# Minibinder replacements against an Aliarcobacter receiver domain protein

The target is a cyclic-phosphate processing receiver domain-containing protein from Aliarcobacter.

Target sequence, possibly a single domain: MKNKLYLDDVRKLPDDSYFLVRSYEEAVNHVKENGIPSFISFDHDLGLDENNQLAKTGFDFAKWLVEMDIDNIFLFPKNFSFYVHSSNSVGKENIHSYLTNYLKFKNTK

Starting binder: MSAEEFARLIEEALIEDLAELEEPPEDGDDNMYENLLIFFKLYARRIIRESPDEEEAKEKLEELEEDVREFLEELKEERSN

All structures and binding outcomes here are computed predictions, not measurements.

## L36I and E70W

Binder L36 grazes target F105, while binder E70 has no steady partner. How do isoleucine and tryptophan compare with the baseline, initially the starting design?

Both replacements are predicted to be tolerated, and the baseline stays. I36 brushes target N101 and W70 finds no partner, suggesting that both positions are peripheral.

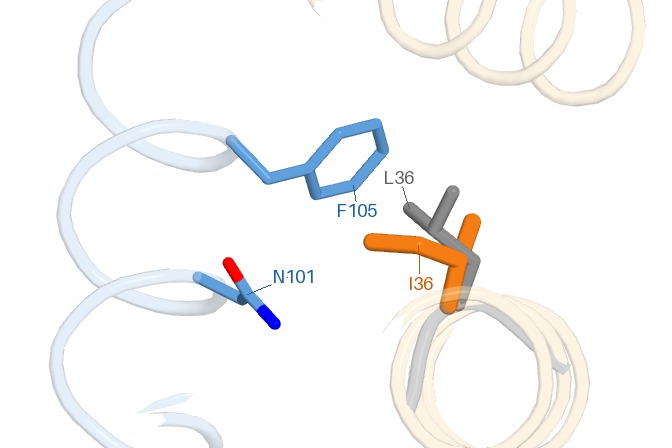
L36I near target N101 and F105, with the old side chain gray, the new one orange and target residues blue. In every panel, a dashed line is a polar contact in that particular model; the text goes by what most predictions agree on, which may be fewer bonds.

## I38L, F39H and E70Q

On the binder's second helix, I38 touches target Y98, and F39 nestles among target V66, Y98, N101, Y102 and F105. What follows from I38L and F39H, alongside E70Q?

The predicted effect is strongly negative. L38 still meets Y98, but H39 loses V66 and F105. Polar histidine may suit this largely hydrophobic pocket poorly, though the other replacements could contribute.

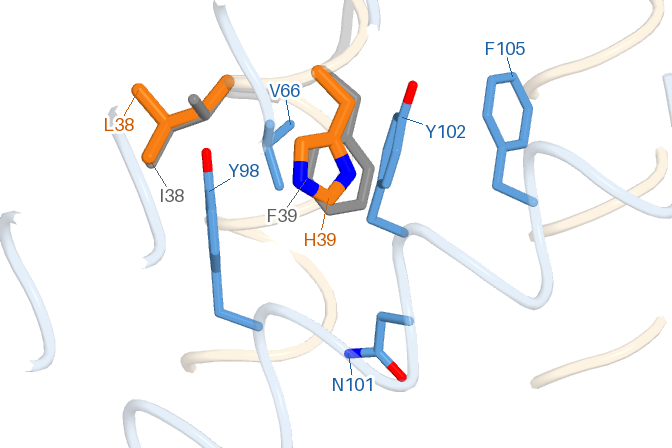
F39H and I38L with target V66, Y98, N101, Y102 and F105.

## N31Y, I38L and F71W

Binder N31 hydrogen-bonds to target N94, and F71, on the third helix, rests against target K104 and F105. What if both grow larger while I38 becomes leucine?

This candidate is predicted to be severely damaging. Y31 loses the hydrogen bond, and W71 keeps only F105. Either loss could matter, as could I38L, which retains target Y98 but appears in both damaging candidates so far.

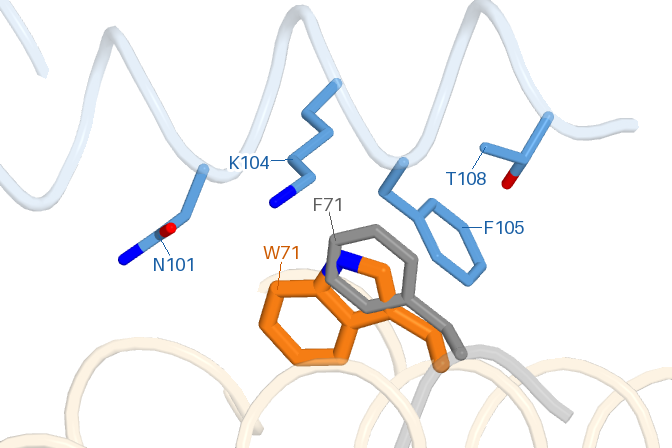
F71W with target N101, K104, F105 and T108.

## M32Q and F39I

Binder M32 skims target N101, and F39 fills the pocket. How do glutamine and isoleucine fare in their places?

The predicted effect is neutral, leaving the baseline unchanged. Q32 still skims N101, and I39 touches target Y98, Y102 and F105. A nonpolar side chain apparently serves here even without a ring.

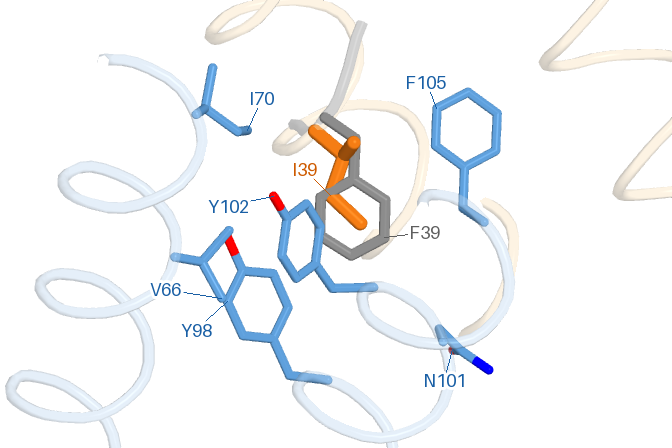
F39I among target V66, I70, Y98, N101, Y102 and F105.

## L42V and R46K

Binder L42 lies against target E67 and I70, and R46 hydrogen-bonds to that isoleucine's backbone. What do valine and lysine do?

Together they are predicted to be damaging. Those contacts persist, but binder Y43 loses its hydrogen bond to target Y102, and binder R45 its salt bridge to target E67. The shorter side chains may subtly reseat the helix.

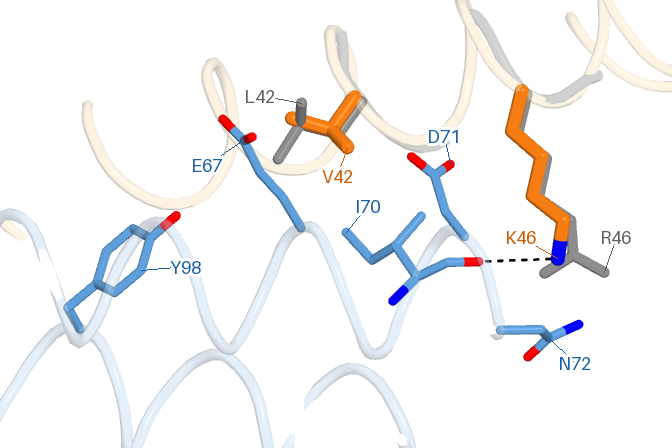
L42V and R46K with target E67, I70, D71, N72 and Y98.

## I38H, R45L and R46N

Binder I38 touches target Y98, R45 forms salt bridges with target E67 and D71, and R46 bonds to the target backbone. What if they become histidine, leucine and asparagine?

The predicted effect is negative. H38 and N46 gain hydrogen bonds to target Y98 and D71, respectively, while L45 disengages. Binder F39 loses target V66, and binder Y43 its bond to target Y102, which may outweigh the gains.

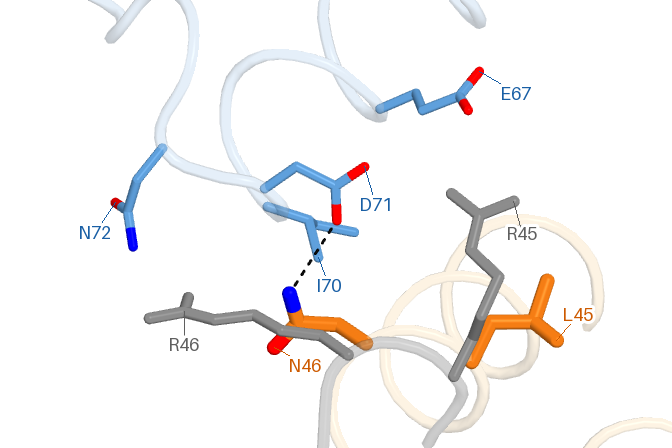
R46N and R45L with target E67, I70, D71 and N72.

## R45E and L75E

Binder R45 pairs with target E67 and D71, whereas binder L75 has no steady contact. What does glutamate do at both positions?

The pair is predicted to be advantageous and enters the baseline. E45 gives up both salt bridges, E75 forms one with target K104, and binder M32 and N35 engage target N101. The arginine's bridges seem dispensable, but neither replacement can be credited alone.

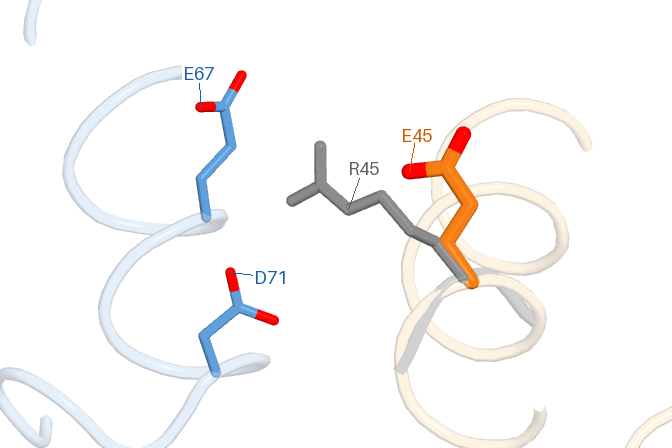
R45E beside target E67 and D71.

## D30S, R49Y and E75A

Binder D30 touches target S97, close to the target's like-charged E93. Binder R49 and E75 pair with target D71 and K104. What happens when all three binder charges go?

This candidate is predicted to be tolerated, and the baseline stands. None of the new residues holds a contact. Relief of repulsion may offset the lost salt bridges, or those bridges may contribute little.

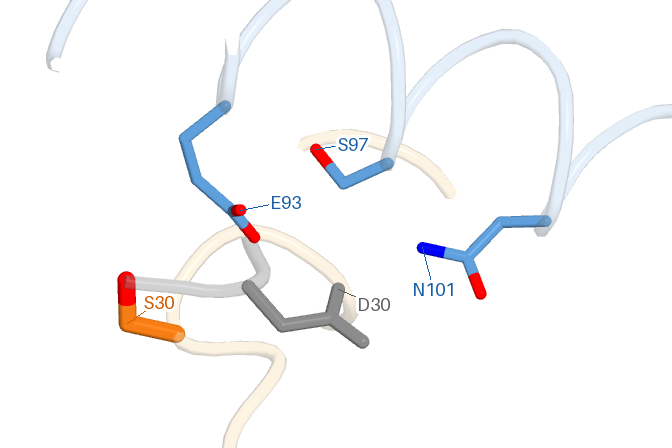
D30S near target E93, S97 and N101.

## L42M and E74K

Binder L42 leans on target E67 and I70, while E74 only just reaches target T108. How do methionine and lysine compare?

A neutral predicted effect leaves the baseline in place. M42 keeps both partners and K74 has none, so methionine seems an adequate hydrophobic substitute.

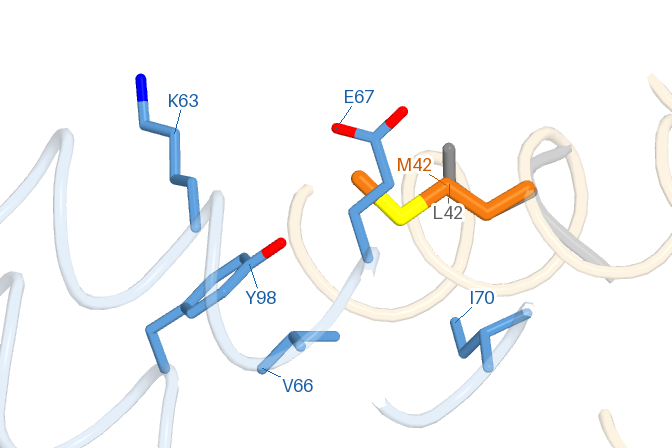
L42M with target K63, V66, E67, I70 and Y98.

## P52R and S80A

Neither P52, in a binder loop, nor S80, on its third helix, steadily touches the target. What comes of arginine and alanine there?

They are predicted to be tolerated but are not kept. Neither engages the target, which probably explains the result.

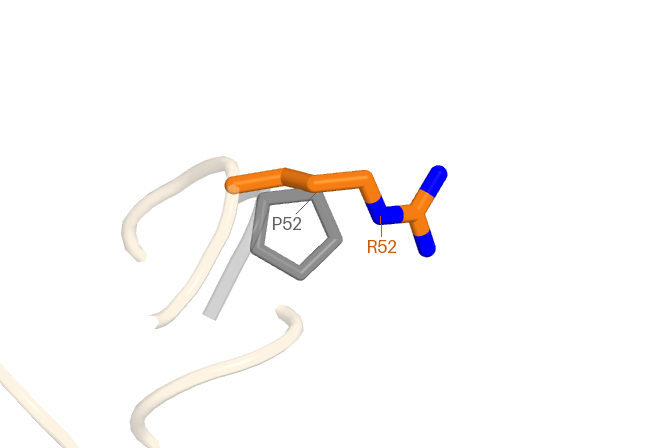
P52R, with no target residue close enough to draw.

## L36Q and E78F

In this baseline, binder L36 rests on target F105, and E78 forms a salt bridge with target K104. What if they become glutamine and phenylalanine?

The predicted effect is strongly negative. Q36 merely brushes target N101, F78 has no partner, and binder M32 and N35 lose contacts too. Lost hydrophobic packing, lost charge pairing or both could be responsible.

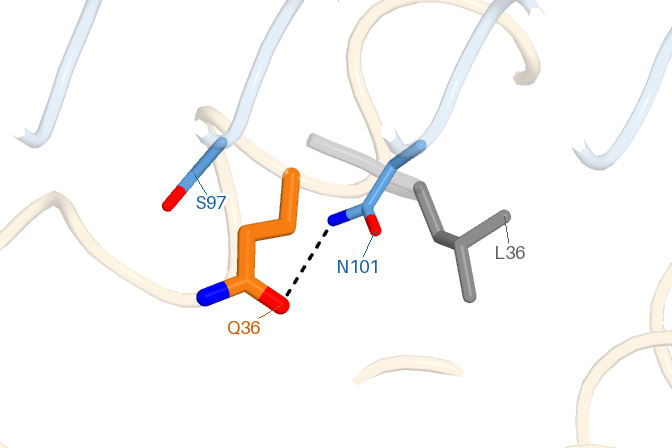
L36Q near target S97 and N101, with the old binder laid onto the new pose.

## D29F, F39Y and E74D

Binder D29 and E74 lightly touch target E93 and T108, respectively, while F39 occupies the pocket. How does this trio of replacements fare?

With a positive predicted effect, it joins the baseline. Y39 keeps every pocket partner except target F105 and adds hydrogen bonds to the target backbone at Y98 and Y102. F29 and D74 make no steady contact, so the new hydroxyl is the likeliest explanation, although it is not tested alone.

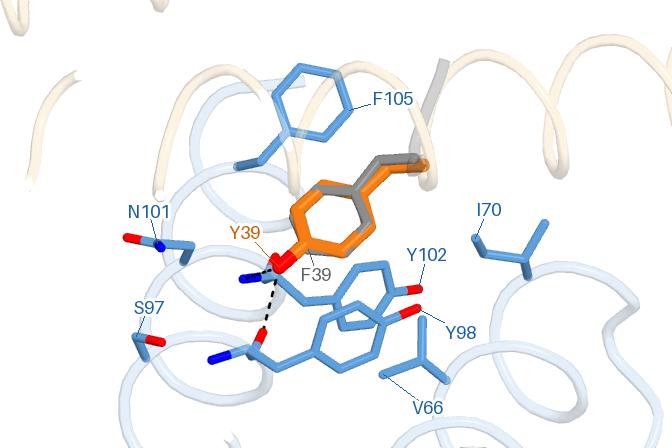
F39Y among target V66, Y98, N101, Y102 and F105.

## Y39F and R46K

Binder Y39 and R46 both hydrogen-bond to the target backbone, and R46 also touches target N72. What do phenylalanine and lysine change?

The combination is predicted to be severely damaging. F39 regains target F105 but loses the backbone bonds and target V66, while K46 keeps its bond. The missing hydroxyl is a plausible cause, though R46K also appears in an earlier damaging candidate.

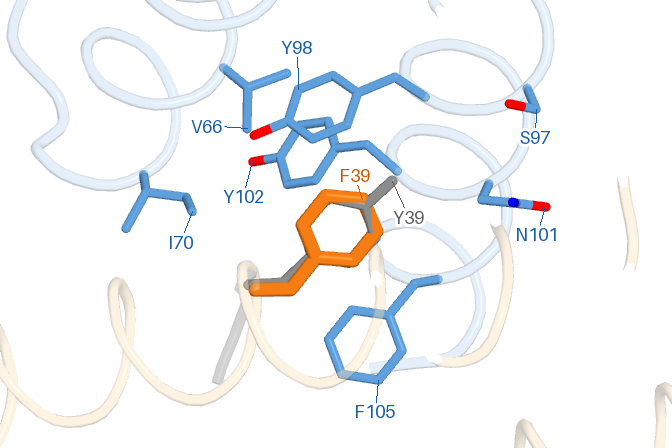
Y39F with target V66, Y98, N101, Y102 and F105.

## E34R and D67E

Binder E34 has no steady partner, and binder D67 sits against target F105 and K109. What if the first reverses charge and the second lengthens?

The predicted effect is negative. R34 gains a hydrogen bond to target N94, but the binder's new E67 only grazes F105 and K109. The shorter aspartate may fit this surface more closely.

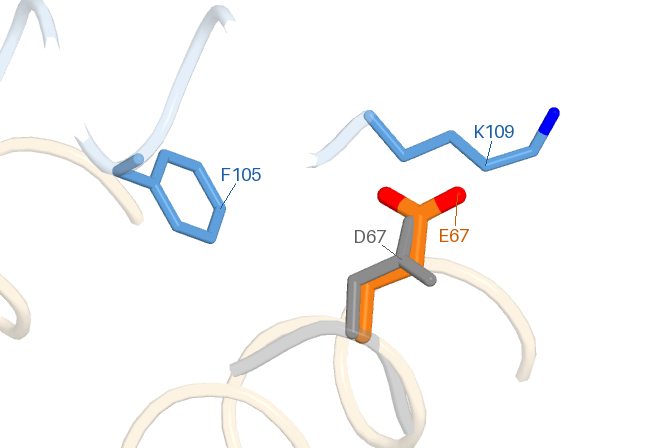
D67E beside target F105 and K109.

## G28L, E34R and Y39F

The binder's loop residue G28 and helical E34 lack steady contacts, while Y39 bonds to the target backbone. What results from replacing all three?

This candidate is predicted to be highly damaging. L28 and R34 find no partner, F39 lacks the backbone bonds, and contacts around binder N31 to N35 rearrange. The hydroxyl is again implicated, though losing a flexible glycine or reversing a charge may also hurt.

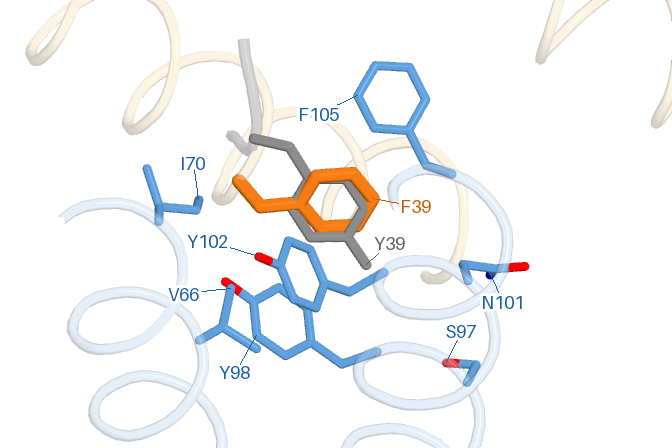
Y39F near target V66, Y98, N101, Y102 and F105.

## I15E, L18F and Y39F

I15 and L18, on the binder's first helix, do not steadily touch the target. What if they change along with the pocket tyrosine?

Here the predicted effect is negative. E15 and F18 stay off the interface, and F39 again lacks the backbone bonds. A setback in every candidate containing Y39F supports a role for the hydroxyl, although effects on the binder's fold remain possible.

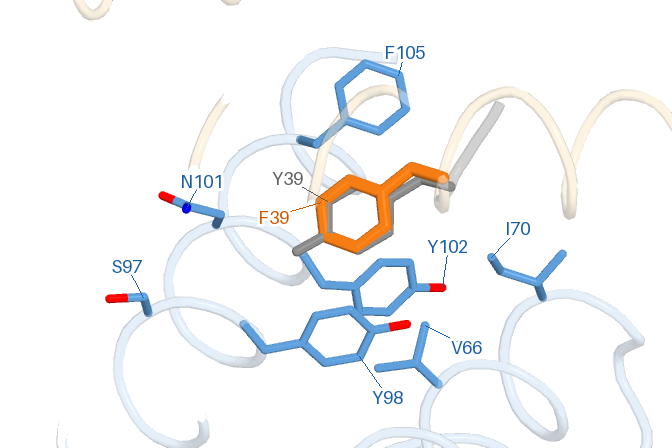
Y39F amid target V66, Y98, N101, Y102 and F105.

## R49H, F71N and E78Q

Binder R49 and E78 form salt bridges with target D71 and K104, and binder F71 covers target K104 and F105. How do histidine at 49, asparagine at 71 and glutamine at 78 fare?

They are predicted to be damaging as a set. H49 disengages, N71 touches only F105, and Q78 trades its salt bridge for a hydrogen bond. Since an earlier candidate tolerates losing the R49 bridge, reduced contact around K104 seems the likelier cause.

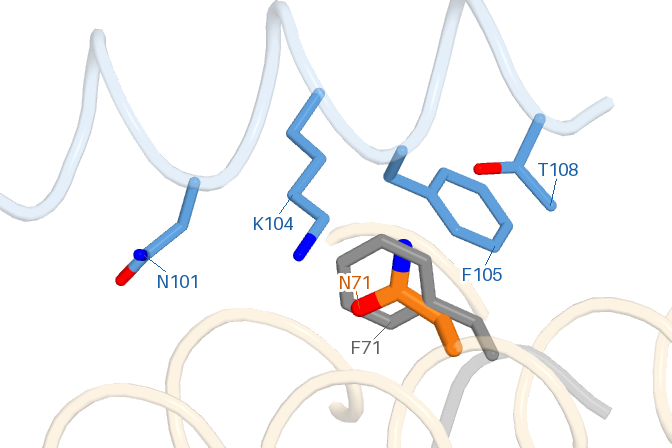
F71N with target N101, K104, F105 and T108.

## What this target wants from a binder

The best design carries D29F, F39Y, R45E, E74D and L75E, whose combined predicted effect relative to the start is strongly positive.

Final binder: MSAEEFARLIEEALIEDLAELEEPPEDGFDNMYENLLIYFKLYAERIIRESPDEEEAKEKLEELEEDVREFLEDEKEERSN

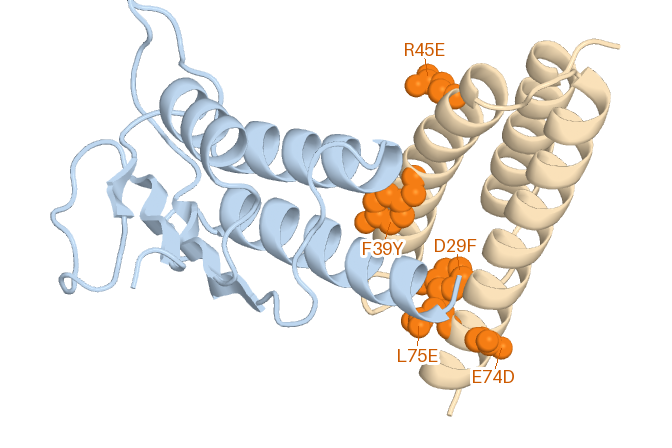
The final complex, with the target pale blue, the binder pale orange and side chains that differ from the start as orange spheres.

On the binder's second helix, the predictions favor tyrosine at 39, combining pocket packing with hydrogen bonds to the target backbone. Around it, they favor keeping I38 against target Y98, leucine or methionine at 42 against target I70, Y43 bonded to target Y102, and R46 reaching the target backbone. Salt bridges from binder positions 45 and 49 appear optional.

On the third helix, the favored arrangement sets short D67, nonpolar V68 and aromatic F71 against target F105. Binder glutamates at 78 and, less critically, 75 pair with target K104.

The predictions argue against histidine or a return to phenylalanine at 39, shortening 42 and 46 together, lengthening 67, and replacing I38, F71 or E78. Each caution is an inference from candidates that carry several replacements at once.